Target, a DUF35 domain-containing protein from Alphaproteobacteria (possibly one domain of it): MKISKKIELNYNISFGKMSKWLTGLTEGFALALKCSLCEKVSFPPQKICTCGSYKNSWIKLSGVAEIVTITSGLDGNYGLVKFEGASTLTVVKLNNFKGTETFGKILKSSSQNPSIIITPTEVK

Starting design, an 89-residue minibinder: GRSLSRLELVALFIDDGVLTLIFRDRNGNIFTFEFPLSPEARRASAILTVDSDNAEEDFEILEEALRRAARSGDPDLDDLADLLSRLAQ

Predicted starting complex, target first:
Amino acid sequence: MKISKKIELNYNISFGKMSKWLTGLTEGFALALKCSLCEKVSFPPQKICTCGSYKNSWIKLSGVAEIVTITSGLDGNYGLVKFEGASTLTVVKLNNFKGTETFGKILKSSSQNPSIIITPTEVK
Amino acid sequence: GRSLSRLELVALFIDDGVLTLIFRDRNGNIFTFEFPLSPEARRASAILTVDSDNAEEDFEILEEALRRAARSGDPDLDDLADLLSRLAQ
Repeated sequence: MKISKKIELNYNISFGKMSKWLTGLTEGFALALKCSLCEKVSFPPQKICTCGSYKNSWIKLSGVAEIVTITSGLDGNYGLVKFEGASTLTVVKLNNFKGTETFGKILKSSSQNPSIIITPTEVK
Repeated sequence: GRSLSRLELVALFIDDGVLTLIFRDRNGNIFTFEFPLSPEARRASAILTVDSDNAEEDFEILEEALRRAARSGDPDLDDLADLLSRLAQ
């Protein structure tokens, strides 16, 4: 059974470590976390690795991503992609894709309404 | 009452200023949190979606846990994601 409700919360949520990641998105950077124990690279960054470790360091990915799947949403086109250097797949917003492209490059997102956005690119 | 099993974070993404966290328990039940982000926000609202065999009870457990986190102080997103992954203990 599926229940979905809006919950009004009376507190501010700060960004914590995510502040660096979100600032990176507005500057067009793909900042990821690399686990110090198992070396898995998460993008979006995950503070706790699937191996259970909390020890990690920031790394900057190239920002190039290979398209795995494209889908249409109510608010535009989205993709499931693999960023170069990442161990995980990433959901992104697609900018200016025709549907035949296999690669994209990260774009700067809005500082007011951040998104992970890619645009078509030719990979060398 | 019912206690949720430890939740695994299976997706984290951000689109148009809304951060989405998707968790799964060991039985394959799905729990989705959507948090609108704003640098100027004084109050937040979240959308909690529970797709489980015991959705009403699971929703109540997760809503109470989220509200307890709010009462203890202003959490950050790192702490909130970690807290939510542990709330089924």

The site was extended. Binder strand 4 paired backbone to backbone with the target's N-terminal stretch, M1 to Y11, while binder helix 1 covered target I3, I7 and L9. Binder strand 5 and helix 2 met target Y11 to M18, with the helix also reaching target K47 and I48. Binder strand 1 lay against target W21, V91 and P114 to I116.

All structures and outcomes here were computed predictions, untested by experiment.

## Mutant 1

L48D/V50F/L80F came out far behind the starting design in the prediction. Binder L48 and V50 had paired with target K5 and I3, and binder L80 had rested on target I13. The mutant could not be placed reliably. A charge beside target I7 or crowding by the new rings could have been responsible.

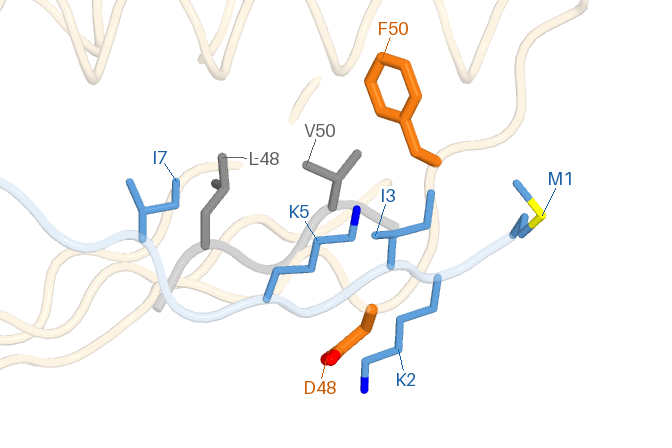
L48D and V50F laid onto the earlier pose, with old side chains gray, new ones orange, and target M1, K2, I3, K5 and I7 blue. In every panel, a dashed line is a polar contact in that particular model; only those that persist from model to model count as bonds in the text.

## Mutant 2

L48I ranked level with the working design and was not kept. Isoleucine preserved the backbone hydrogen bond to target K5 and the contact with target I7, although binder F59 drew away from target I3 and I7. Either aliphatic side chain seemed acceptable.

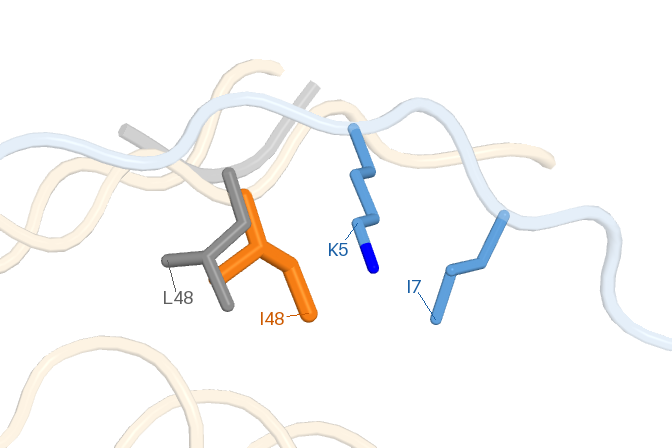
L48I with target K5 and I7.

## Mutant 3

Predicted binding was much weaker for A55L/E56R/L80I. Binder A55 and E56 had sat against target M1 and I3, and binder L80 against target I13. With no trustworthy pose, the effects of added bulk, charge reversal and branching could not be separated.

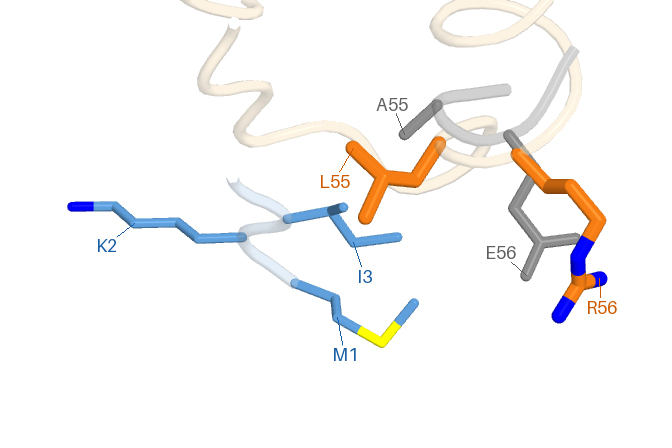
A55L and E56R with target M1, K2 and I3.

## Mutant 4

I14F ranked worse. The ring kept isoleucine's contacts with target W21, P114 and S115 and reached target L22 and L25, but both packing and backbone bonding with target I116 disappeared. Binder D16 also lost its backbone bond to target P114. Accommodating the ring may have displaced the end of strand 1.

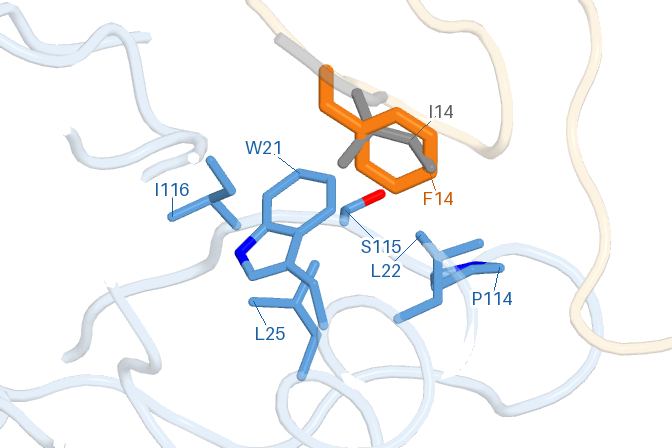
I14F with target W21, L22, L25, P114, S115 and I116.

## Mutant 5

R42Y/D74Q/P75T was computed to be roughly neutral and was set aside. Binder Y42 gained a backbone hydrogen bond to target N12, while binder Q74 had no lasting contact. Threonine kept proline's backbone bond to target S14 but not its contact with target Y11. Gains and losses may have cancelled.

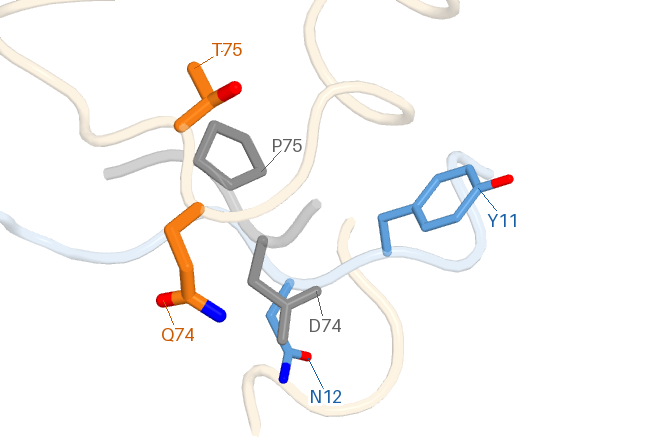
P75T and D74Q with target Y11 and N12.

## Mutant 6

F13H/L19R/D82Q ranked far worse. Binder F13 had leaned on target V91, binder L19 had grazed target W21, and binder D82 had met target I48. The new arrangement was uncertain, but making two hydrophobic strand residues polar may have harmed the fold as well as the interface.

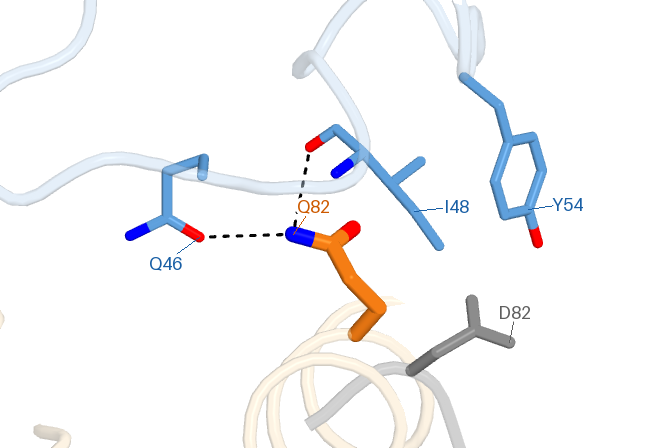
D82Q with target Q46, I48 and Y54.

## Mutant 7

The prediction put L19D/R43D/F59M far behind. Binder F59 had covered target I3, K5 and I7, whereas the other two positions made only glancing contacts. No dependable complex emerged. Loss of the broad ring, or an aspartate in strand 2, could account for this.

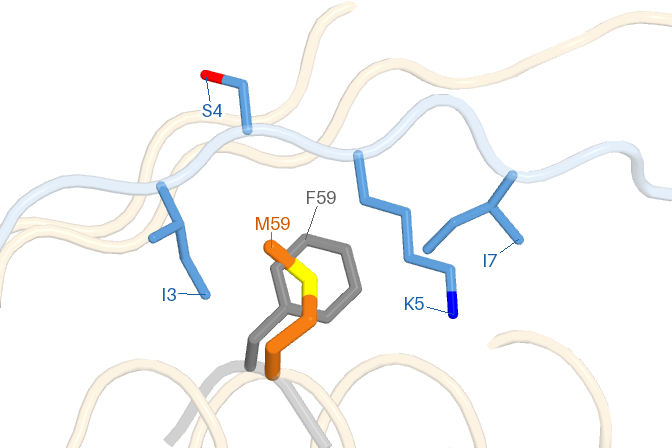
F59M with target I3, S4, K5 and I7.

## Mutant 8

R43S/A46G/L48A was computed to be strongly unfavorable. Binder A46 and L48 had paired with target I7 and K5, and the mutant's placement was unresolved. Backbone pairing still depends on side chains: flexible glycine may have loosened the strand, and alanine would offer target I7 less cover than leucine.

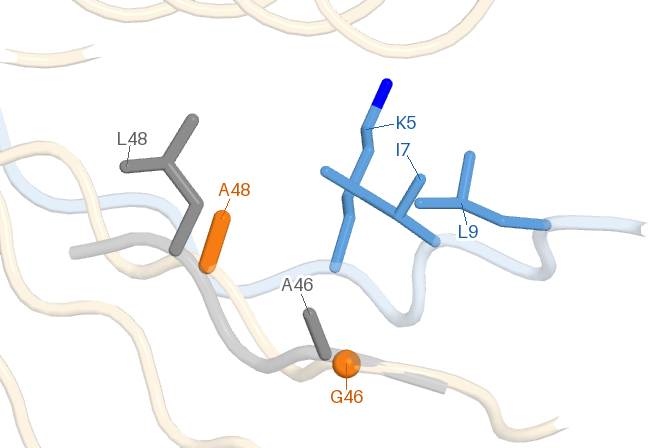
L48A and A46G with target K5, I7 and L9.

## Mutant 9

With L37H/L48D/D76N, predicted binding was far weaker. Binder L37, L48 and D76 had touched target F15, I7 and S14, respectively, and no reliable pose remained. L48D also appeared in mutant 1, which cast suspicion on a charge here, though it was never tried alone.

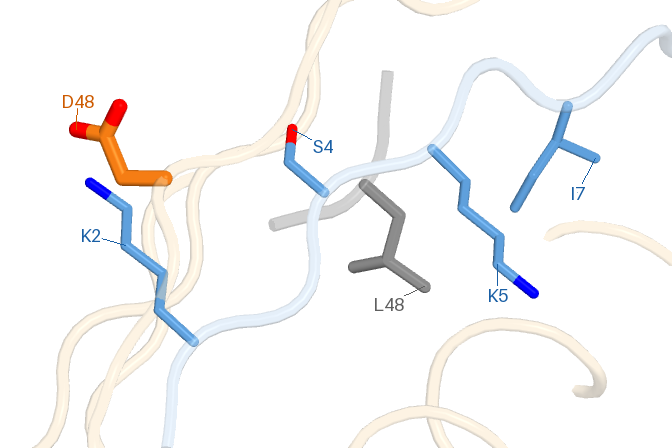
L48D laid onto the earlier pose, with target K2, S4, K5 and I7.

## Mutant 10

G17S/D51W/E63P ranked much worse. Binder G17 had bonded to the backbone of target P114, while binder D51 and E63 had lain against target K2 and I7. The new contacts could not be trusted. Proline lacks the amide hydrogen a helix needs, so disruption of helix 1 was one plausible cause.

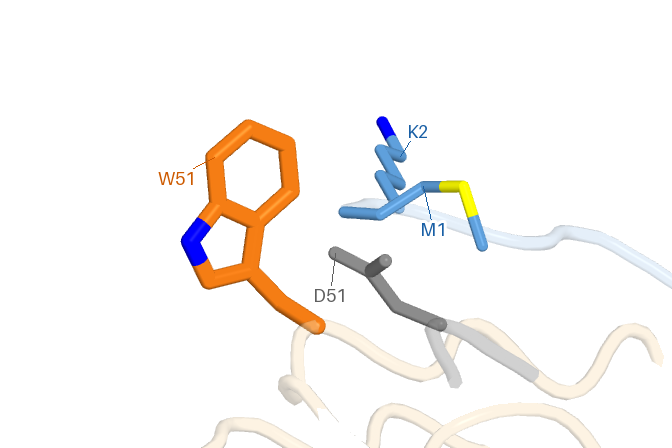
D51W with target M1 and K2.

## Mutant 11

E63Q/L77F/D79N fell far behind in the prediction. Binder L77 had nestled among target I13, F15 and M18, and binder D79 had formed a salt bridge with target K47. The mutant found no convincing position. An oversized ring or the lost charges could have contributed.

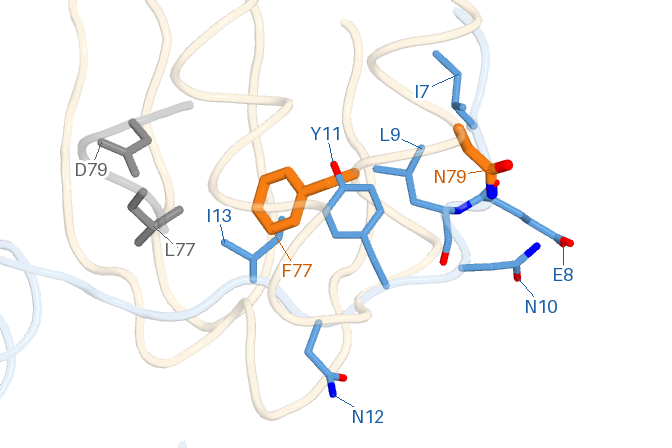
L77F and D79N laid onto the earlier pose, with target I7 through I13.

## Mutant 12

F13K was computed to be unfavorable, so the starting sequence remained the working design. Phenylalanine had pressed against target V91, which lysine only brushed. This single swap suggested that the spot prefers a hydrophobic surface to a flexible, charged chain.

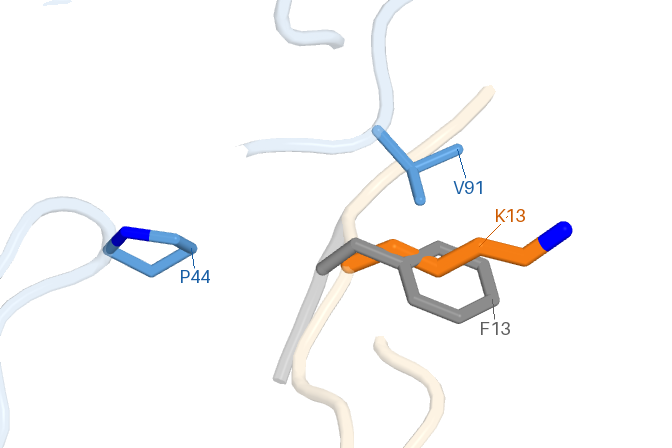
F13K with target P44 and V91.

## Mutant 13

R42E/A46V/L48I came out ahead in the prediction and became the working design. Valine kept alanine's backbone bond to target I7 and added side-chain contact with it. Binder I48 preserved leucine's contacts, and binder E42 still only skimmed target Y11 and N12. Beta-branched residues favor strands and may have steadied the pairing. L48I alone had been neutral, which pointed toward the other swaps or the combination.

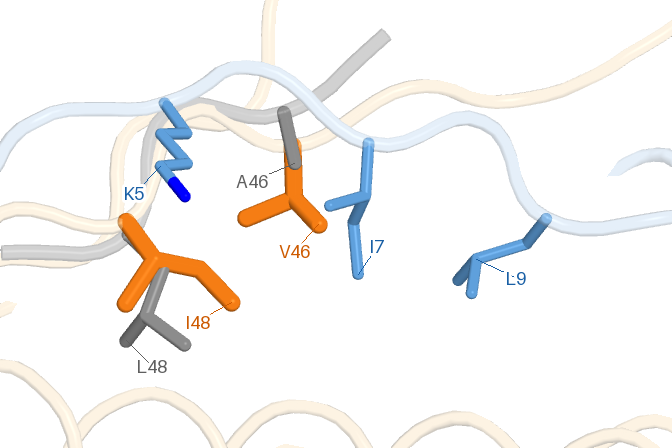
L48I and A46V with target K5, I7 and L9.

## Mutant 14

P75I gave stronger predicted binding and was carried forward. In the working design, proline had contacted target Y11. Isoleucine instead made backbone bonds with target N12 and S14 and lay against target I13. Its amide hydrogen and larger hydrophobic side chain probably suited strand pairing better. Elsewhere, binder V46 reached target L9, while binder L37 left target F15.

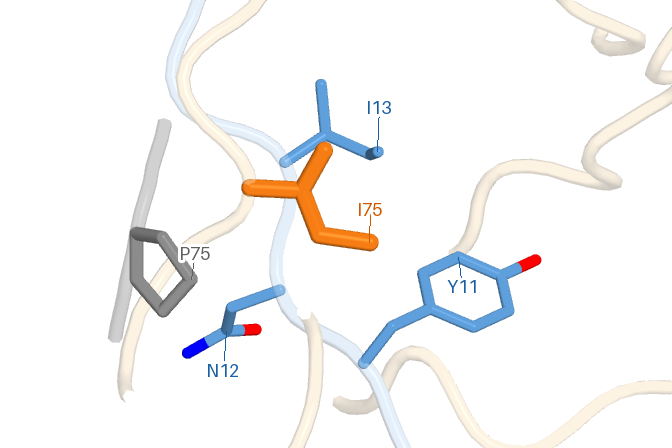
P75I with target Y11, N12 and I13.

## Mutant 15

A44K/A69I/A70D ranked about the same and was not adopted. Binder K44 retained alanine's contacts and added a hydrogen bond to the backbone of target Y11. Binder D70 gained one to target N10, and binder I69 scarcely reached the target. However, binder E42 and D78 lost bonds to target Y11 and K17, perhaps offsetting the gains.

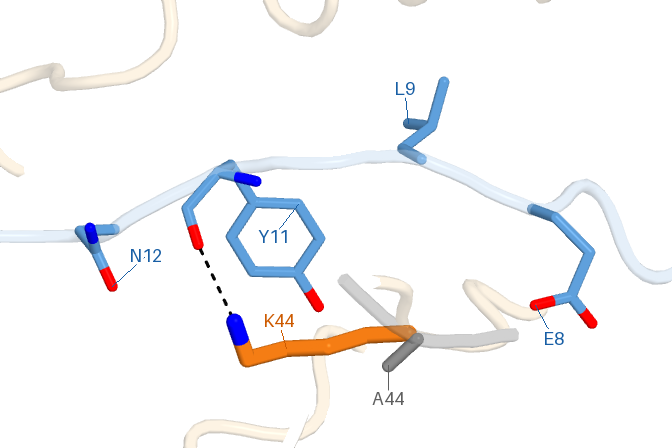
A44K with target E8, L9, Y11 and N12.

## Mutant 16

R6Y/A44K/A69I ranked better and was kept. Tyrosine maintained arginine's contact with target T50 and added a hydrogen bond to target Q46. Binder K44 again bonded to the backbone of target Y11, while binder I69 made no persistent contact. Relative to mutant 15, this design both added R6Y and retained A70, so either difference could have mattered.

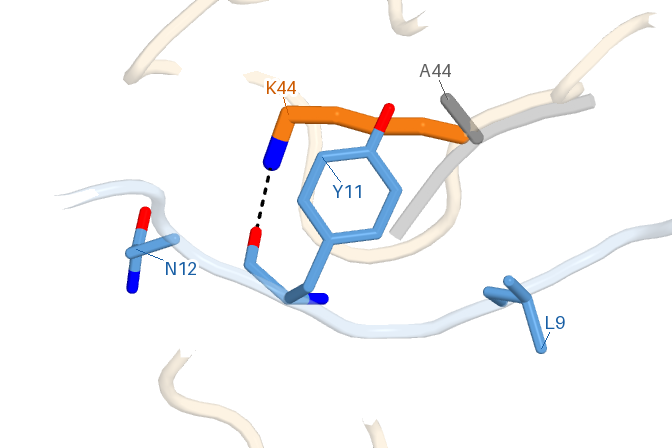
A44K with target L9, Y11 and N12.

## The final design

Mutant 16 was the best overall. It carried R6Y/R42E/A44K/A46V/L48I/A69I/P75I and ranked far better than the start, with a confidently predicted interface.

Final sequence: GRSLSYLELVALFIDDGVLTLIFRDRNGNIFTFEFPLSPEAERKSVIITVDSDNAEEDFEILEEALRRIARSGDIDLDDLADLLSRLAQ

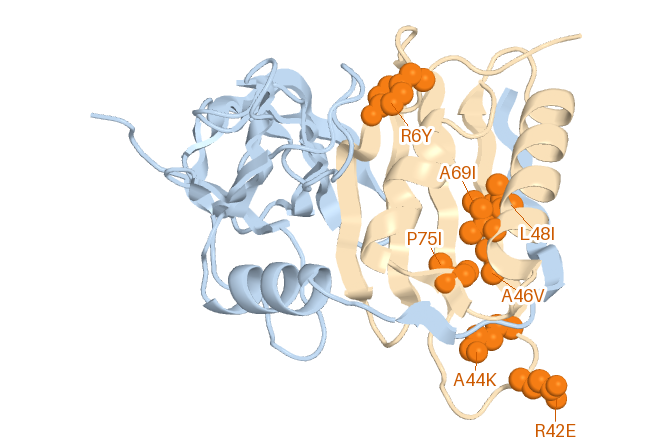
The whole final complex, with the target pale blue, the binder pale orange, and side chains that differ from the start as orange spheres.

## What this target wants

The predictions favored a binder that pairs with the target's exposed backbone and covers the hydrophobic side chains beside it. Binder positions 44, 46, 48, 50 and 52 carried the pairing from target L9 back to M1. Valine suited 46, and leucine or isoleucine suited 48. Isoleucine at binder 75, the only improvement isolated by a single swap, extended the pattern to target N12 through S14.

On binder strand 1, phenylalanine was preferred to lysine at 13, and isoleucine to phenylalanine at 14. The best design also retained binder F59 over target I3, binder L77 against target F15 and M18, and acidic binder D79 opposite target K47, and it placed binder Y6 by target Q46. These positions were only varied in groups, so their individual needs remained uncertain.

The predictions argued against charge at hydrophobic strand positions and against bulk that costs backbone bonds. Less directly, they disfavored glycine or shortened side chains in strand 4 and proline within helix 1. New hydrogen bonds did not always improve the ranking, so each gain is best weighed against what the rest of the interface loses.